# Fitting a minibinder to a glyoxalase-family protein

The surface this binder covered was a mixture of oil and charge: a short helix and neighboring loops, with a few nonpolar side chains set among acidic ones. It belonged to a glyoxalase/bleomycin resistance/extradiol dioxygenase family protein from Calditrichota, and the sequence may represent just one domain. The binder was a helical miniprotein of 93 residues.

Target sequence: MMVLIDEVLETCLYVNDIDVAEEFYSRLLNAAAYSRQGERHVFFRVGKTMLLLFNPDETGKPGSVPAHGARGPGHVAFTVSHARIDFWHARLRELDIEIEQEHDWPSGGKSIYFRDPFNNSLELATKDTWP

Starting binder: RRLTPRERRRAIRRVYRLLDQAFTAGNTSAIVFIIRAFLARFRPDREARRVAAAAKREIRRLRAAGLRPSDPGFRRAIRRILDRAIARADRQQ

All structures and binding effects here came from a prediction model, not from laboratory experiments. A script chose the mutations, and each mutant was compared with the template, the best design up to that point, which at first was the starting binder. Residues belong to the binder unless labeled as the target's.

## F33A

By the model's reckoning, F33A was a far weaker binder than the template. In helix 2, the F33 ring had rested against target V20, E23, F24 and P117. Alanine only grazed target F24 and P117, probably leaving this largely nonpolar patch unfilled.

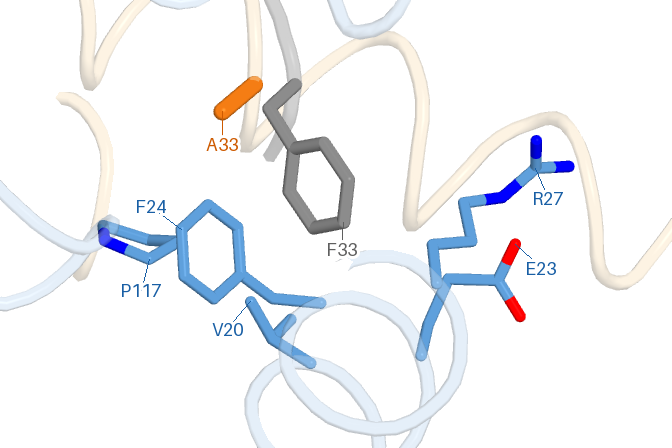
F33A beside target V20, E23, F24, R27 and P117, with the old side chain gray, the new one orange and target residues blue. Dashes in these pictures mark polar contacts in a single prediction; the description keeps to bonds found in a majority of the models.

## N27H+R41H

N27H+R41H was predicted to render the binder much less potent. Loop residue N27 had hydrogen bonded to the target's D116 backbone, and R41 in helix 2 had formed a salt bridge with target D19. The model could not place this mutant reliably, and either mutation might have been responsible.

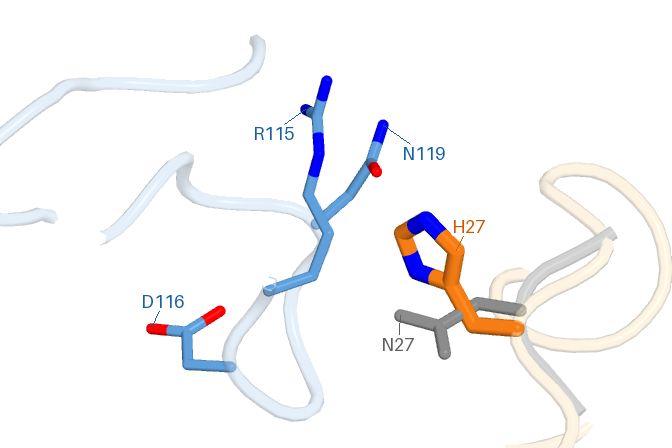
N27H near target R115, D116 and N119.

## A37V

Our calculations indicated that A37V favored complex formation, and it became the template. Alanine in helix 2 had touched target E23, while valine also reached target V20. The added nonpolar contact plausibly outweighed the loss of Q21's hydrogen bond to target N16.

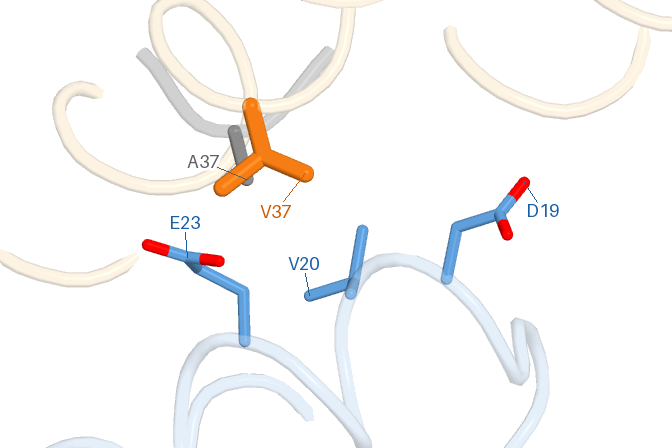
A37V with target D19, V20 and E23.

## R50A

With R50A in place, the binder was expected to bind about as before, so the template stayed. Neither side chain at this helix 3 position kept up any contact with the target.

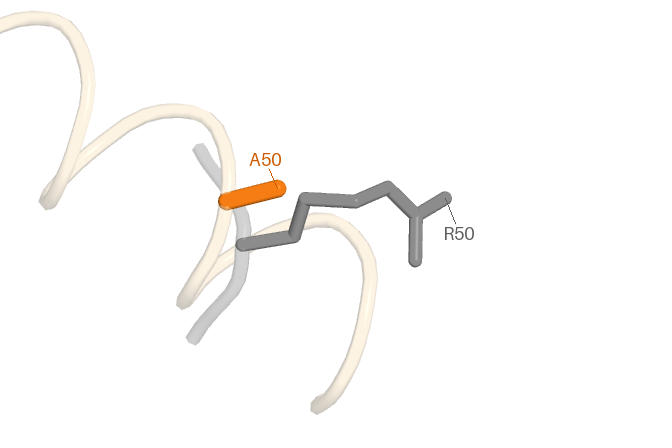
R50A, with no target residue near enough to draw.

## V37A+R41I

The model suggested that V37A+R41I might make the binder far less potent than the template. Alanine gave up target V20 and scarcely met target E23, while uncharged isoleucine lost the salt bridge to target D19. Q21 regained its hydrogen bond, but R14 parted from target E39. Both mutations removed contacts, so the cost may have been shared.

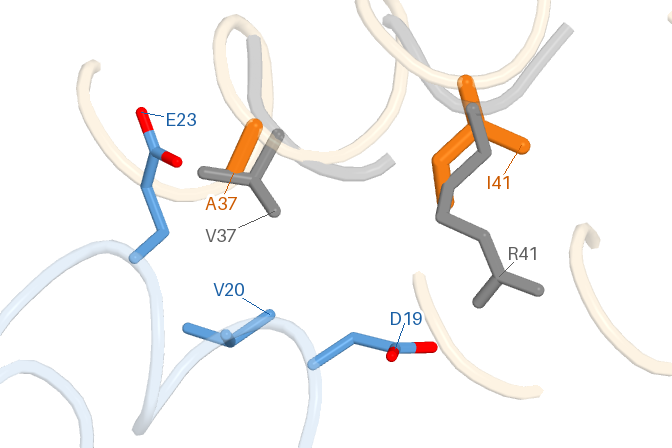
V37A+R41I with target D19, V20 and E23.

## L18N+K56H

In the model's estimate, L18N+K56H was a weaker binder than the template. L18 in helix 1 had nestled against target N16, D17, V20 and F118. Asparagine kept only target D17, to which it hydrogen bonded. In helix 3, histidine dropped K56's salt bridge to target D96. Either loss could explain the result, which came despite Q21's restored bond to target N16.

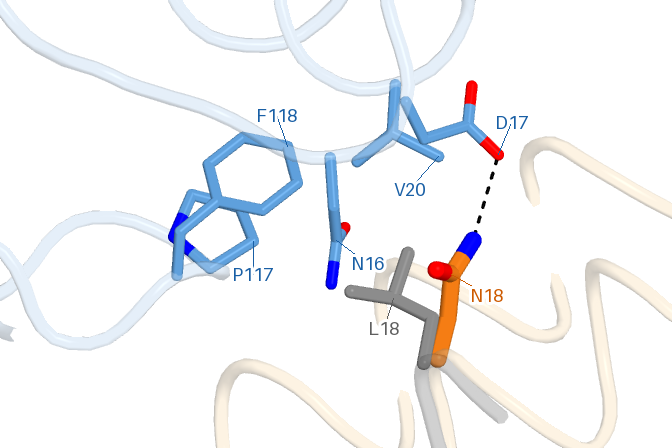
L18N among target N16, D17, V20, P117 and F118.

## A25S+F33E

A25S+F33E made the binder far less potent in the prediction. A25 in helix 1 had leaned on target N119, and F33 had covered its patch, by now including target R27. No trustworthy arrangement emerged for the mutant. A charge on that oily patch was a plausible culprit, but serine's part could not be separated.

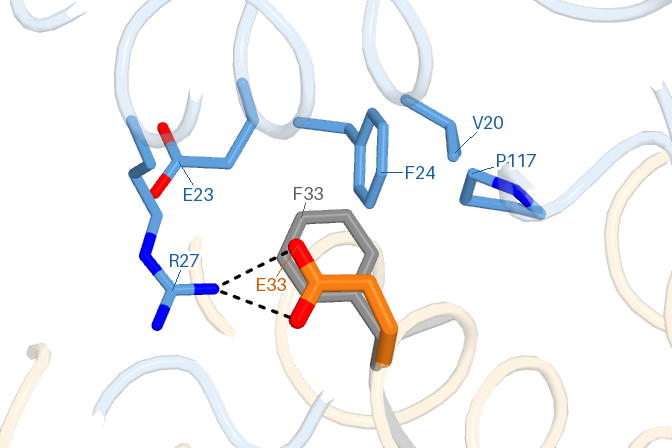
F33E with target V20, E23, F24, R27 and P117.

## R41K

Our calculations found R41K roughly neutral toward complex formation, and the template kept arginine. Lysine preserved both the packing and the salt bridge with target D19, suggesting that a long, positive side chain was enough here.

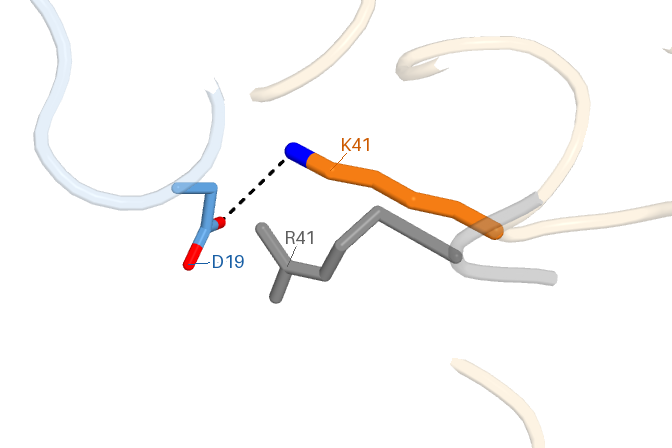
R41K beside target D19.

## A30G

Once A30G was introduced, the binder was predicted to bind more tightly, and this mutant became the template. Glycine in helix 2 only brushed target P117, where alanine had sat against it. Elsewhere, N27 gained a hydrogen bond to target N119, while target E98 picked up a hydrogen bond from T28 and a salt bridge from R63. Removing the methyl group may have let the binder settle into these contacts.

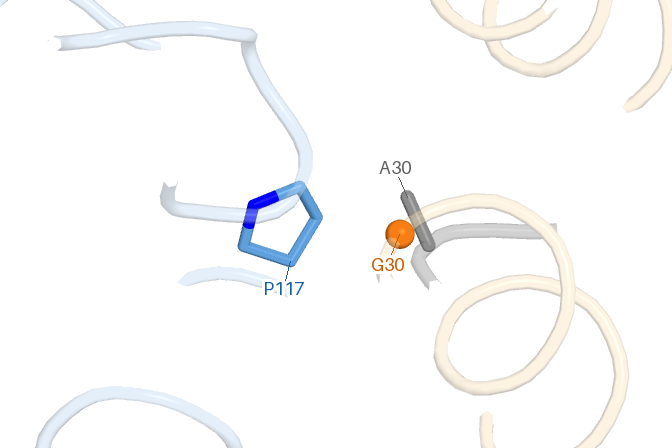
A30G beside target P117.

## V15R+F33A

V15R+F33A appeared, in the model, to leave the binder less potent than the template. Arginine reached from a previously idle helix 1 position to form salt bridges with target D17 and D19, but A33 hardly touched the old F33 patch. L18 and V37 gained some packing, while R14 lost target E39, and A25 and N27 lost target N119. The new charge pairs apparently could not make up for the missing ring and these other losses.

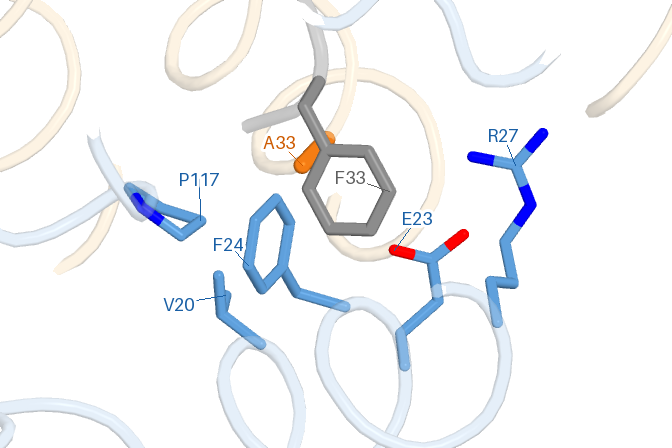
F33A with target V20, E23, F24, R27 and P117.

## A22S+A25I

The model reckoned A22S+A25I a weaker binder than the template. In helix 1, serine turned a glancing contact with target N119 into a hydrogen bond, and isoleucine lay against that residue as alanine had. Q21 engaged it too, and N27 met target R115. However, R14 lost target E39 and F33 lost target R27, hinting that crowding here shifted the binder.

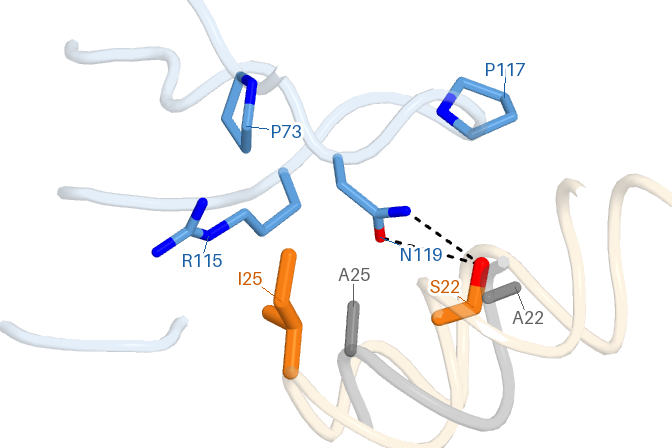
A22S+A25I near target P73, R115, P117 and N119.

## N27Y

N27Y rendered the binder much less potent by prediction. Tyrosine lay against target F118 and N119 but gave up asparagine's hydrogen bonds to the target's D116 backbone and N119. A25 also lost target N119, and T28 lost target E98. This loop seemed to need a compact hydrogen bonding group more than extra surface.

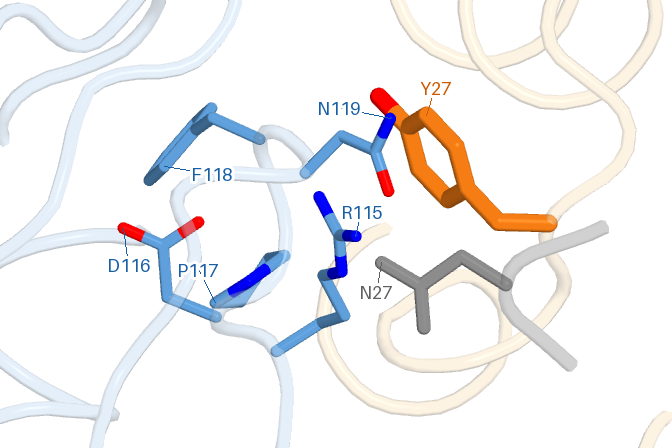
N27Y with target R115, D116, P117, F118 and N119.

## F33E

Our calculations indicated that F33E disfavored complex formation. Glutamate kept target P117 and formed a salt bridge with target R27, but it abandoned target V20 and F24 and sat near the target's negative E23. Lost nonpolar contact and charge repulsion likely outweighed the new pairing.

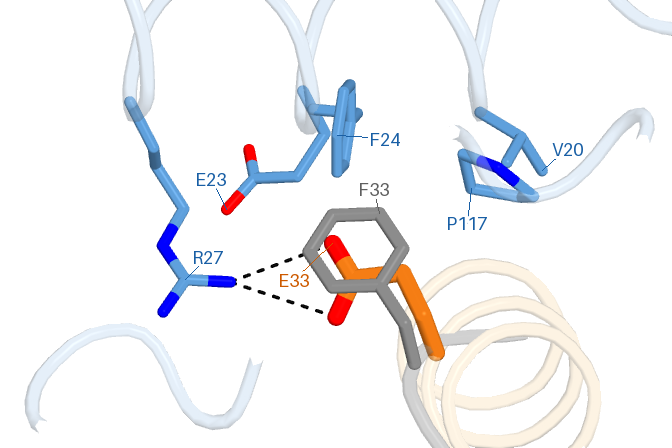
F33E facing target V20, E23, F24, R27 and P117.

## T28V

Carrying T28V, the binder was predicted to hold the target much as before, and the template was unchanged. Valine in helix 2 lacked threonine's hydroxyl and made no lasting target contact, so the hydrogen bond to target E98 looked dispensable.

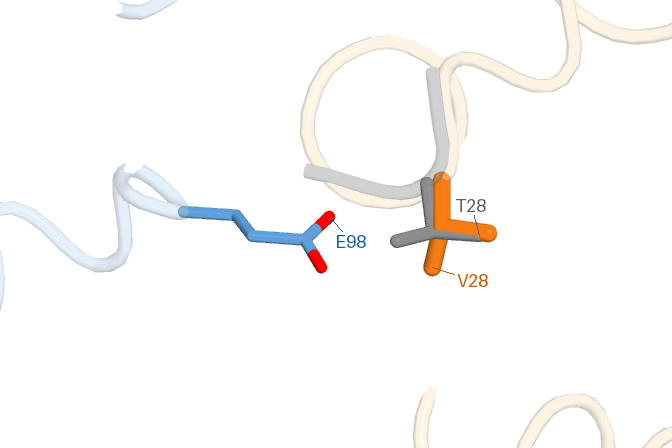
T28V beside target E98.

## L18Y

Relative to the template, L18Y looked far less potent in the model. Leucine had lain against target F118, whereas tyrosine met target N16 instead. As with asparagine earlier, a more polar replacement left the target's aromatic ring behind, suggesting that leucine's shape and oiliness suited this spot.

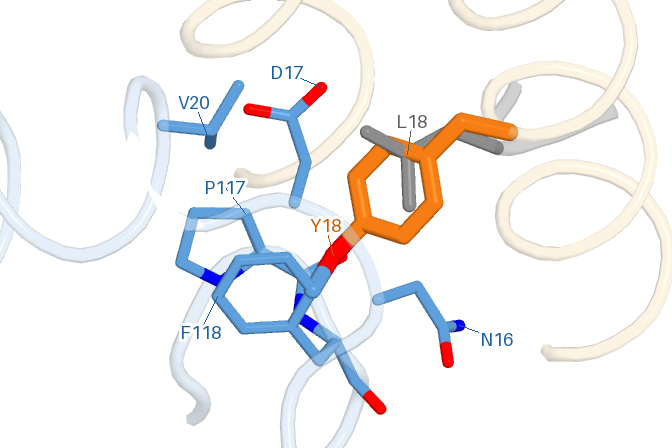
L18Y among target N16, D17, V20, P117 and F118.

## V37R

By the model's account, V37R was a weaker binder than the template. Arginine retained valine's contacts with target V20 and E23 and added a salt bridge to the latter, while S29 bonded to the target's E98 backbone. But R41 lost its salt bridge to target D19, and F33 lost target R27. The long side chain may have unsettled its neighbors.

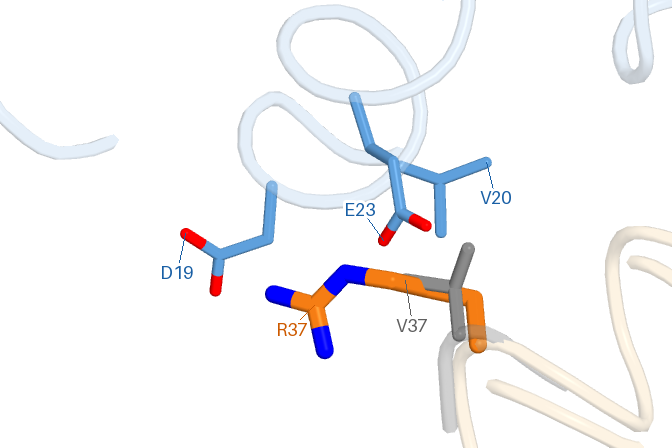
V37R with target D19, V20 and E23.

## T28V+A52F

T28V+A52F was predicted to render the binder more potent, and it became the template. Valine traded the hydrogen bond to target E98 for packing against it. In helix 3, F52 just skimmed target D96, where alanine had made no stable contact. L18 reached target V20 as V37 left it, S29 bonded to the target's E98 backbone, and V32 met target D96. Since T28V alone had been neutral, the gain probably required A52F, alone or in combination, though its faint contact explained little.

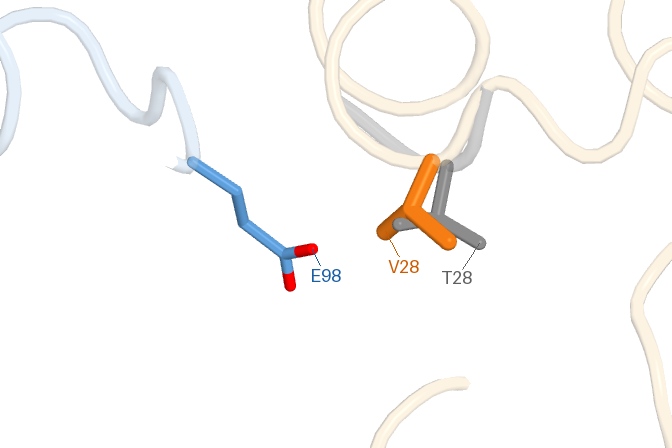
T28V next to target E98.

## F33L

According to our calculations, F33L disfavored complex formation. Leucine held target F24 and P117 but fell short of target V20, E23 and R27. R36 also lost a salt bridge to target D96, although Q21 regained target N16 and V37 regained target V20. Being nonpolar was apparently insufficient without the ring's breadth.

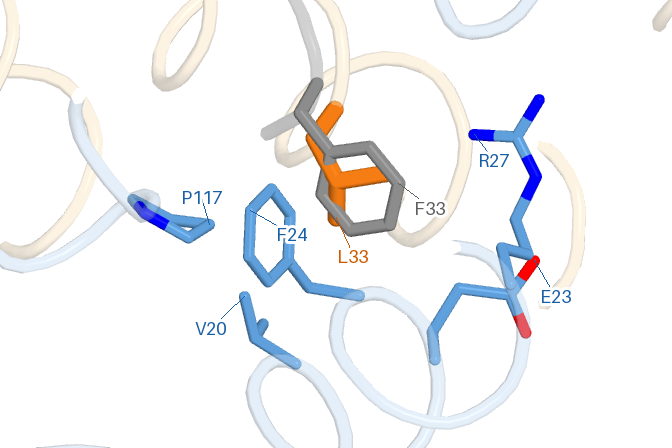
F33L with target V20, E23, F24, R27 and P117.

## R68K+R88Q

With R68K+R88Q, the binder was expected to bind about as tightly as the template, which was retained. Neither the loop position 68 nor position 88 in helix 4 engaged the target consistently, before or after. Q21's renewed hydrogen bond to target N16 brought no evident benefit.

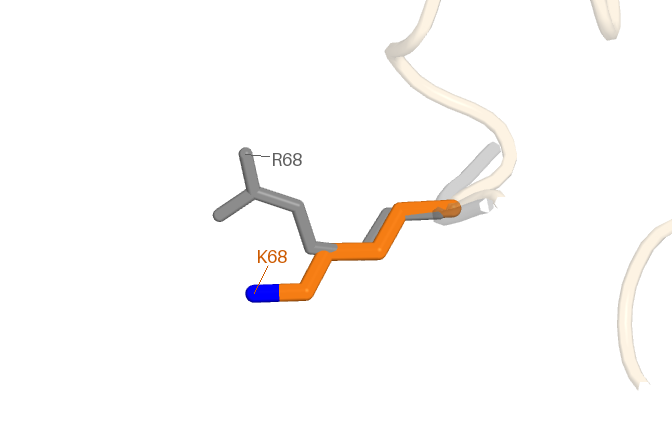
R68K, with no target residue close enough to show.

## The best design

The best design carried T28V+A30G+A37V+A52F. It was predicted to bind far better than the starting binder, with a confidently modeled interface.

Final binder: RRLTPRERRRAIRRVYRLLDQAFTAGNVSGIVFIIRVFLARFRPDREARRVFAAAKREIRRLRAAGLRPSDPGFRRAIRRILDRAIARADRQQ

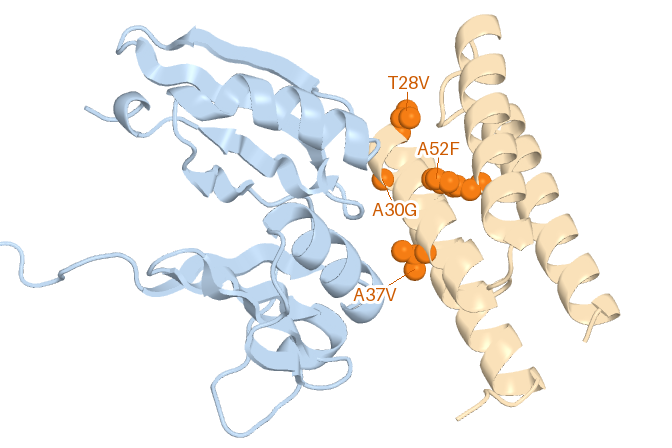
The final complex, with the target pale blue, the binder pale orange and side chains that differ from the start as orange spheres.

## What this target wanted

The predictions favored a broad aromatic ring at binder position 33, spanning target V20, E23, F24, R27 and P117. Alanine, glutamate and leucine all fared worse there. They also favored leucine at 18 against target F118, and asparagine at 27 bonding to the target's D116 backbone. Tyrosine was very costly at either position.

Around this core, the model preferred modest side chains: glycine at 30, valine over alanine or arginine at 37, and the original alanines at 22 and 25, which were changed only alongside other mutations. Valine at 28 with phenylalanine at 52 helped as a pair.

The acidic rim was matched by positive residues. Arginine or lysine served at 41 opposite target D19, and in the final model R14 paired with target E39, R36 and K56 with target D96, and R63 with target E98. The predictions argued against trading away nonpolar packing, or disturbing established contacts, for the sake of a new salt bridge or hydrogen bond.